The target is the addiction module toxin RelE from Actinomycetota, the toxin half of a bacterial toxin-antitoxin pair. Its site is a mostly helical surface that mixes acidic and hydrophobic side chains, bordered by a strand, a loop and the C-terminal tail.

Target sequence: MAWDVVFYRAVEGTIPAADFLDSCPTKVEAEMLATLEAVAEAPQPKFSGGGKWEAMHGDMNGYYEVRAQGPKREQFRLFCILENADRTELDRRGLPGPAIAVITGMRKPSRTKFSAGDYKRARRLGDDYKSKVPRSIAI

Starting minibinder, 68 residues: MIRVRRRIEDDEDKEILEEFLKEIAEEYGDLSEIKYINFLPFNDDIVFFRVLFKDGRLKISRFEREKR

Predicted structure:
Amino acid sequence: MAWDVVFYRAVEGTIPAADFLDSCPTKVEAEMLATLEAVAEAPQPKFSGGGKWEAMHGDMNGYYEVRAQGPKREQFRLFCILENADRTELDRRGLPGPAIAVITGMRKPSRTKFSAGDYKRARRLGDDYKSKVPRSIAI
Amino acid sequence: MIRVRRRIEDDEDKEILEEFLKEIAEEYGDLSEIKYINFLPFNDDIVFFRVLFKDGRLKISRFEREKR
């Protein structure tokens, strides 16, 4: 059973993940979209592990990331939340079914790490997404 | 003229875009609501288009080229 891919729309009307993708090299964006499509079509147990789609841990527990590499080994990430709930809750959230909610993205040079502040900023967007009933999405 | 972000040079890809625009026009009634389209060739077989509409809706579509 295929999941939907939805993009979080922020209060100001922007779509952070789409803005991020607009900033990416074309091949990186295409690769990330291909990964999202593949994950959305896979049986649920296949959401775990792998190199291009990973569950996150620690302070980012509950998030999943799409991973891609671009020119000069620059690292690209999309941060996602999985929406999997019973029909009543999905209806309350305004979702047609189980979904991958794409919250935002970040990029960093090779051999660097995202800061705690970078992750906190991503989590603020995810918290805003989760605070809305129905969810604020671009469909 | 619809704004397509990234130049499309391949005639087959131009034809794919034309077919996609017909589908959009049928579904949405008119193409003037498109803000821009991102052309996203992935590999020899697959191209994506991502459409942003003026009202903030987003549509992503995957197309297969003919085999070579």
């Amino acid at each position: 059973m295929a999941w939907d891919v939805v993009f979080y729309r922020a209060v100001e009307g922007t779509i952070p993940a789409a803005d991020f993708l607009d900033s990416c090299p074309t091949k990186v964006e295409a690769e990330m979209l291909a990964t999202l499509e593949a994950v959305a079509e896979a049986p649920q147990p296949k959401f775990s592990g792998g190199g291009k789609w990973e569950a996150m841990h620690g302070d980012m527990n509950g998030y999943y990331e799409v991973r891609a590499q671009g020119p000069k080994r620059e690292q690209f990430r999309l941060f996602c939340i999985l929406e999997n709930a019973d029909r009543t809750e999905l209806d309350r959230r305004g979702l047609p079914g189980p979904a991958i909610a794409v919250i935002t993205g970040m990029r960093k040079p090779s051999r660097t790490k995202f800061s705690a502040g970078d992750y906190k900023r991503a989590r603020r967007l995810g918290d805003d997404y989760k605070s809305k009933v129905p969810r604020s999405i671009a469909i | 003229m619809i704004r397509v972000r990234r130049r499309i040079e391949d005639d087959e890809d131009k034809e794919i875009l034309e077919e996609f625009l017909k589908e959009i026009a049928e579904e949405y009634g008119d193409l003037s609501e498109i803000k821009y389209i991102n052309f996203l060739p992935f590999n020899d077989d697959i191209v994506f288009f991502r459409v942003l509409f003026k009202d903030g809706r987003l549509k992503i579509s995957r197309f297969e080229r003919e085999k070579r």

Every structure and binding outcome here comes from computational prediction, and none is measured. Each round makes substitutions in the parent sequence, meaning the best design so far. Substituted residues always belong to the binder, and target residues are marked as such.

## Round 1: Phe48 and Arg50

Histidine goes in place of Phe48, which rests on target Leu33 and Ala34, and methionine in place of Arg50, which forms salt bridges with target Asp22 and Glu29. The predicted consequence for complex formation is a large loss. No reliable pose emerges. Weaker hydrophobic packing and the missing positive charge could each be responsible.

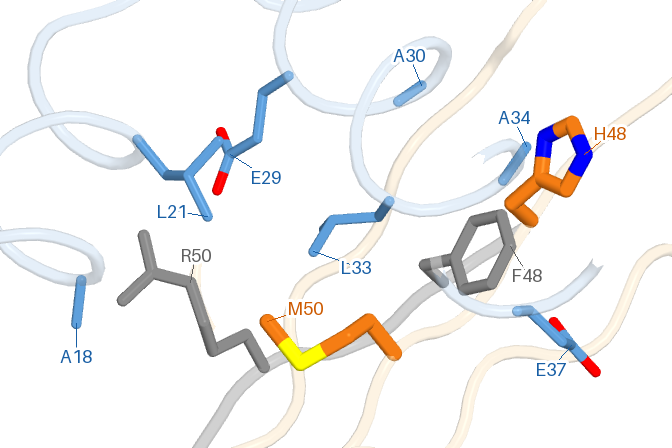
Histidine in place of Phe48 and methionine in place of Arg50 near target Glu29, Leu33 and Ala34, with old side chains gray, new ones orange and target residues blue. Here and below, any dashes link polar atoms that lie close in one sampled model; the text follows the consensus of the predictions, so the two can differ.

## Round 2: Phe42

Methionine goes in place of Phe42, a first-strand residue lying against target Ala30, Glu31 and Ala34. The modelled interface is plausibly less stable, and the binder's placement becomes uncertain. A flat ring probably covers these small alanines better than a flexible chain does.

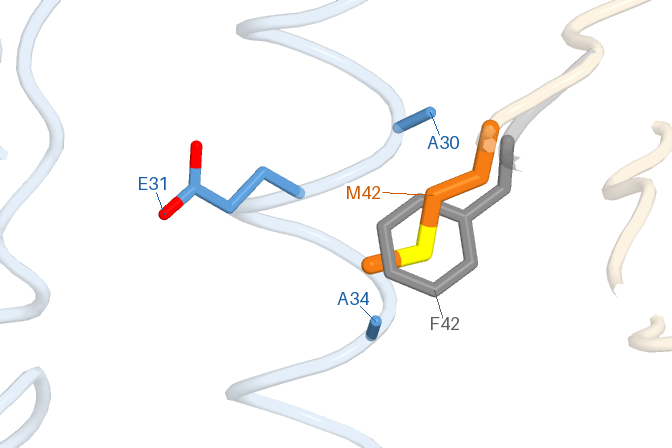
Methionine in place of Phe42, beside target Ala30, Glu31 and Ala34.

## Round 3: Phe42 and Leu58

This round puts valine in place of Phe42, over the same alanines, and aspartate in place of Leu58, which contacts target Phe7 from the third strand. Predicted binding is much weaker, with no dependable pose. Valine may be too short, and aspartate brings charge to a hydrophobic contact, but their effects cannot be separated.

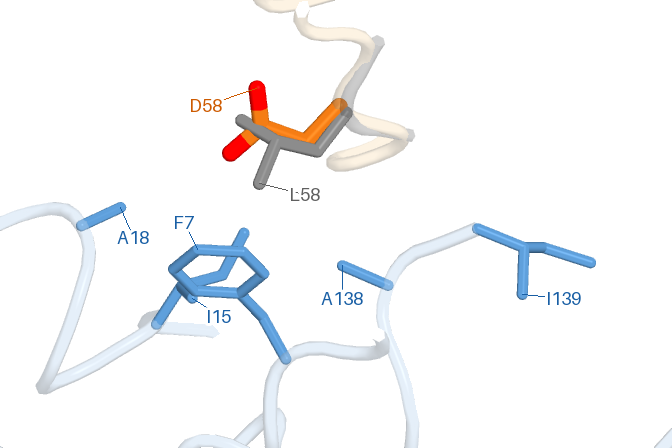
Aspartate in place of Leu58, overlaid on the parent's pose, near target Phe7, Ile15 and Ala18.

## Round 4: Arg5 and Arg62

Consider proline in place of both Arg5, a loop residue paired with target Asp22, and Arg62, a third-strand residue paired with target Glu37. Relative to the parent sequence, predicted affinity is sharply lowered. The complex is left undefined. Proline can form neither salt bridge and may also distort the strand.

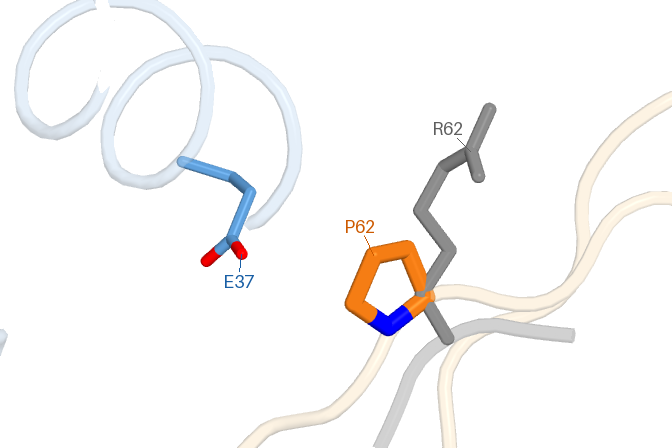
Proline in place of Arg62, beside target Glu37.

## Round 5: Gly56 and Arg57

In the third strand, tyrosine goes in place of Gly56, which grazes target Arg9, Ile15 and Ala138, and leucine in place of Arg57, which brushes target Ile139. The computed result is a loss for complex formation. No clear pose remains, and such light contacts explain little, though tyrosine may not fit where glycine does.

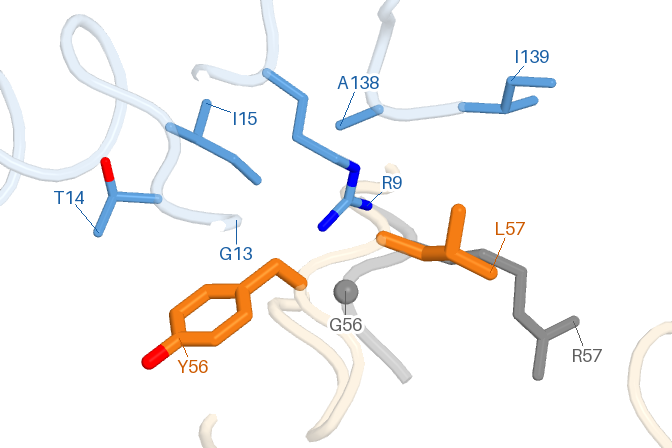
Tyrosine in place of Gly56 and leucine in place of Arg57, near target Arg9, Ile15, Ala138 and Ile139.

## Round 6: Leu40 and Phe48

Alanine goes in place of Leu40, which leans on target Glu29, and isoleucine in place of Phe48, over target Leu33 and Ala34. The predicted interface is plausibly far less stable, and its geometry is unresolved. Both side chains shrink, which may leave gaps against the target helix.

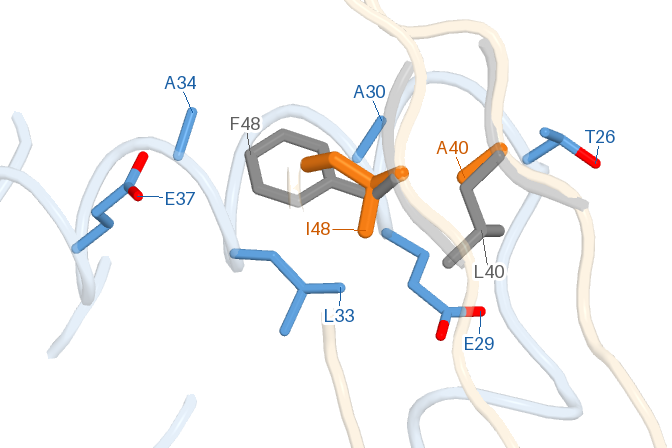
Alanine in place of Leu40 and isoleucine in place of Phe48, overlaid on the parent's pose, near target Glu29, Leu33 and Ala34.

## Round 7: Arg5 and Leu58

Here asparagine stands in place of Arg5, the partner of target Asp22, and tyrosine in place of Leu58, next to target Phe7. Binding is expected to be much weaker. Without a trustworthy pose, the cause could be the lost salt bridge, crowding by tyrosine, or both.

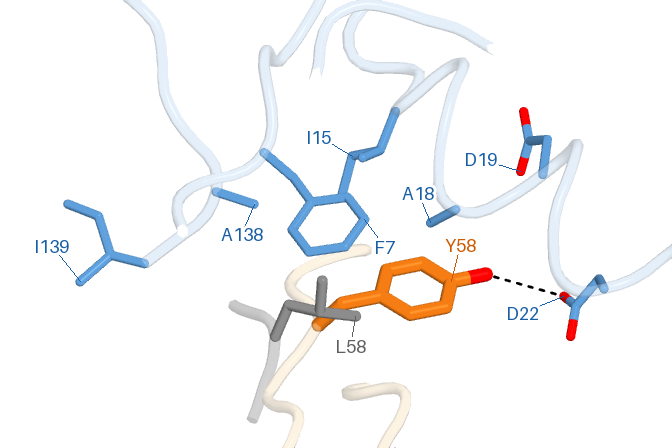
Tyrosine in place of Leu58, near target Phe7, Ile15, Ala18 and Asp22.

## Round 8: Phe48

Consider isoleucine alone in place of Phe48, the second strand's contact with target Leu33 and Ala34. Predicted affinity falls far below that of the parent sequence, and the binder finds no convincing position. This substitution is therefore enough for a large loss without the alanine of round 6. The ring's reach and shape seem to matter beyond hydrophobicity.

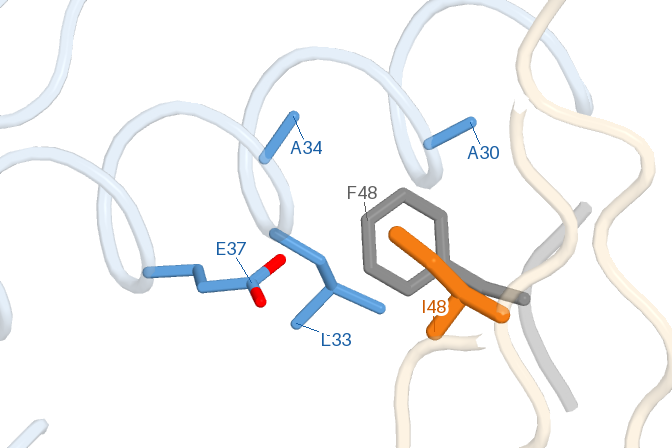
Isoleucine in place of Phe48, near target Ala30, Leu33, Ala34 and Glu37.

## Round 9: Asn38 and Arg62

Tyrosine goes in place of Asn38, which hydrogen-bonds to target Asp22 from the first strand, and asparagine in place of Arg62, the partner of target Glu37. For complex formation, the prediction is a large loss. No firm pose is available to distinguish added bulk at one position from lost charge at the other.

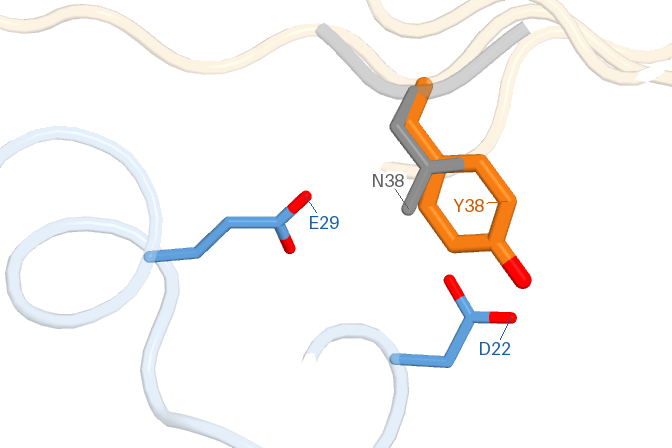
Tyrosine in place of Asn38, overlaid on the parent's pose, near target Asp22 and Glu29.

## Round 10: Ile60

Glutamine goes in place of Ile60, which nestles against target Phe7 and Leu33 from the third strand. The computed interface is plausibly less stable, with no settled arrangement. A polar amide is probably a poor match for these two hydrophobic partners.

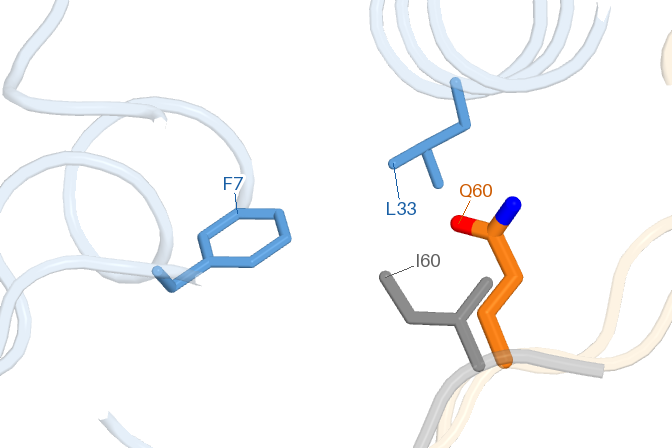
Glutamine in place of Ile60, beside target Phe7 and Leu33.

## Round 11: Leu40 and Gly56

This round puts phenylalanine in place of Leu40, against target Glu29, and asparagine in place of Gly56, close to target Arg9, Ile15 and Ala138. Modelled binding is much weaker, and the new contacts cannot be read reliably. Both substitutions add bulk, so either position may be short of room.

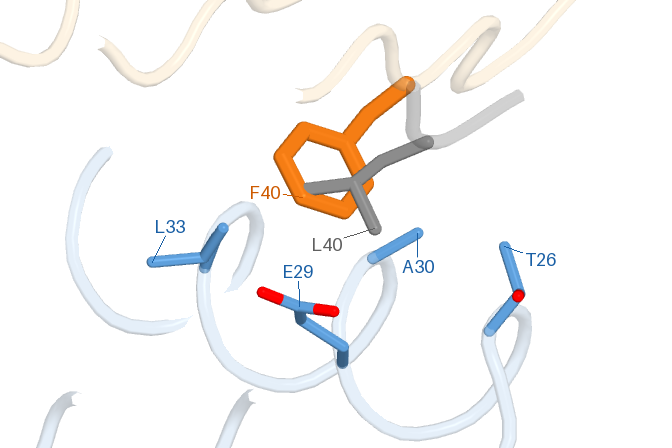
Phenylalanine in place of Leu40, near target Thr26, Glu29, Ala30 and Leu33.

## Round 12: Leu40

Consider valine in place of Leu40, the first strand's contact with target Glu29. Relative to the parent sequence, predicted affinity is raised, and the substitution carries forward. Val40 touches both Glu29 and Ala30 of the target, although hydrogen bonds from binder Asn38 to target Asp22 and from binder Asp55 to target Arg9 drop out. Valine favors strands, and its compact shape may seat better against the helix.

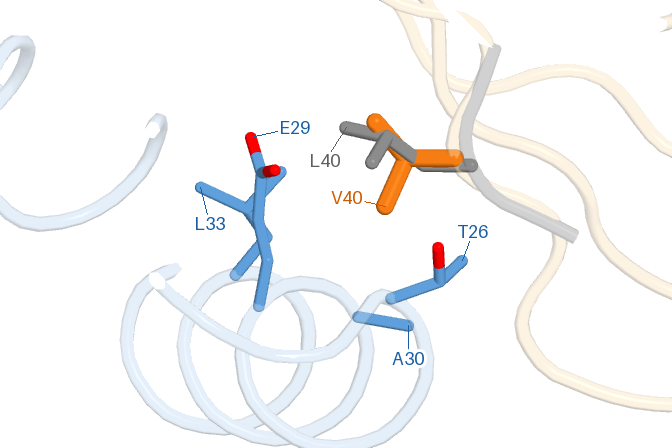
Valine in place of Leu40, near target Thr26, Glu29, Ala30 and Leu33.

## Round 13: Arg6 and Glu33

In the binder's loops, asparagine goes in place of Arg6 and glycine in place of Glu33. In the current parent, Arg6 lies against target Thr26, hydrogen-bonds to it and to the backbone of target Cys24, and pairs with target Glu29. Glu33 has no lasting target contact. The predicted effect on complex formation is a large gain, and both substitutions join the parent sequence.

Asn6 only grazes target Thr26, Gly33 still has no steady contact, and binder Leu58 now reaches target Ala18. The contacts do not readily explain so large a gain. The binder may settle differently, but neither substitution can take the credit alone.

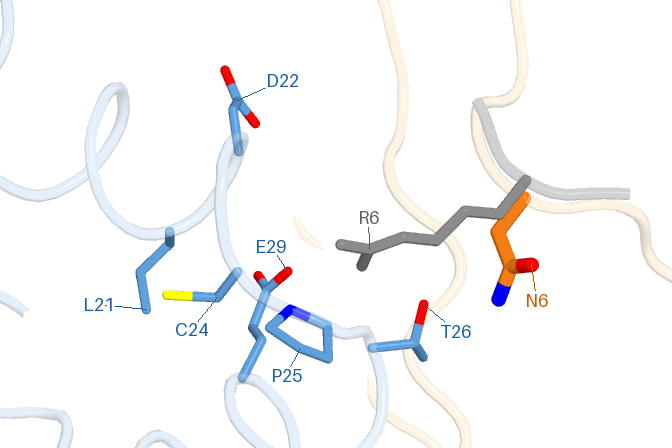
Asparagine in place of Arg6, near target Cys24, Thr26 and Glu29.

## Round 14: Leu58

Tryptophan goes in place of Leu58, which now sits among target Phe7, Ala18 and Ala138. The modelled interface is plausibly far less stable. Of those partners, Trp58 keeps only Phe7. The pocket seems to suit a medium aliphatic side chain, consistent with the paired substitutions that put aspartate or tyrosine here.

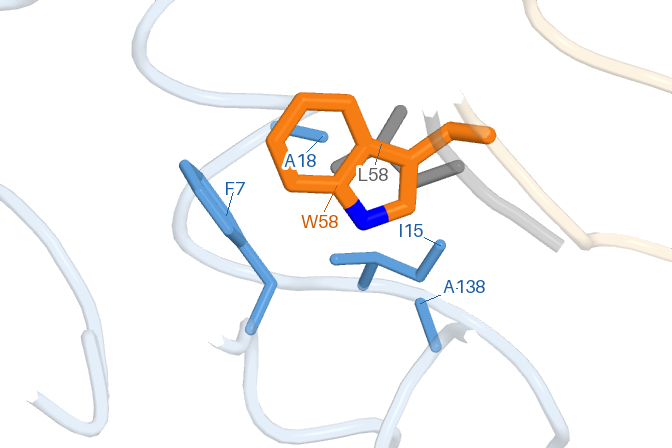
Tryptophan in place of Leu58, among target Phe7, Ile15, Ala18 and Ala138.

## Round 15: Leu21 and Asp55

Lysine goes in place of Leu21, a binder helix residue without steady target contact, and tyrosine in place of Asp55, a loop residue that in this parent again has a backbone hydrogen bond with target Arg9. Predicted binding is stronger, and both substitutions are kept.

Lys21 makes no steady contact either, Tyr55 only brushes target Arg9, and binder Leu58 trades target Ala18 for Ile15. These contacts leave the gain unexplained. Both substitutions make the binder's net charge more positive, which might suit an acidic site.

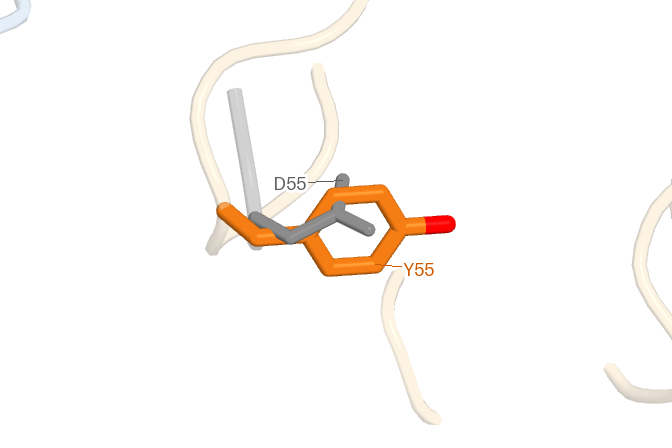
Tyrosine in place of Asp55, with no target residue near enough to be drawn.

## Round 16: Phe48 and Arg57

Consider valine in place of Phe48, over target Leu33 and Ala34, with isoleucine in place of Arg57, which now rests on target Ile139. Predicted affinity is greatly lowered relative to the parent sequence, and no credible pose results. Round 8 makes the missing ring a likely contributor, though the change at position 57 may also cost something.

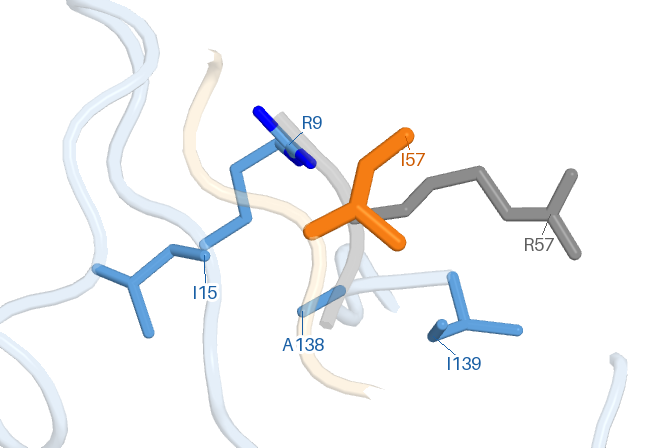
Isoleucine in place of Arg57, near target Arg9, Ile15, Ala138 and Ile139.

## The best design and what the predictions favor

The best design comes from round 15 and carries Asn6, Lys21, Gly33, Val40 and Tyr55. It is predicted to bind far better than the start, with a confidently modelled interface.

Final sequence: MIRVRNRIEDDEDKEILEEFKKEIAEEYGDLSGIKYINFVPFNDDIVFFRVLFKYGRLKISRFEREKR

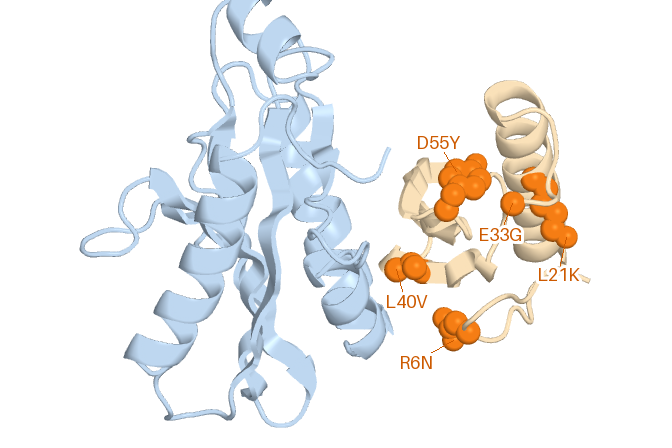
The whole final complex, with the target pale blue, the binder pale orange and side chains that differ from the start as orange spheres.

The predictions favor a binder sheet with a closely fitted hydrophobic face. That means phenylalanine at 42 and 48 over target Ala30, Leu33 and Ala34, a compact valine at 40 against target Glu29 and Ala30, and aliphatic Leu58 and Ile60 around target Phe7. At the rim, binder Pro41 meets target Thr26, Gly56 makes a backbone hydrogen bond with target Arg9, and Arg57 covers target Ile139.

Around this face, the favored design meets acids with arginines: Arg5 with target Asp22, Arg50 with target Asp22 and Glu29, and Arg62 with target Glu37. Binder Tyr36 adds a hydrogen bond to target Asp22. These arginines change only in paired substitutions, so their individual value is inferred. Not every salt bridge is needed, since the favored design has asparagine at 6.

The predictions argue most directly against giving up either phenylalanine ring, making position 60 polar, or putting tryptophan at 58. With less certainty, they also disfavor charge or tyrosine at 58, bulk at 40 or 56, and removing the arginines at 5, 50 and 62.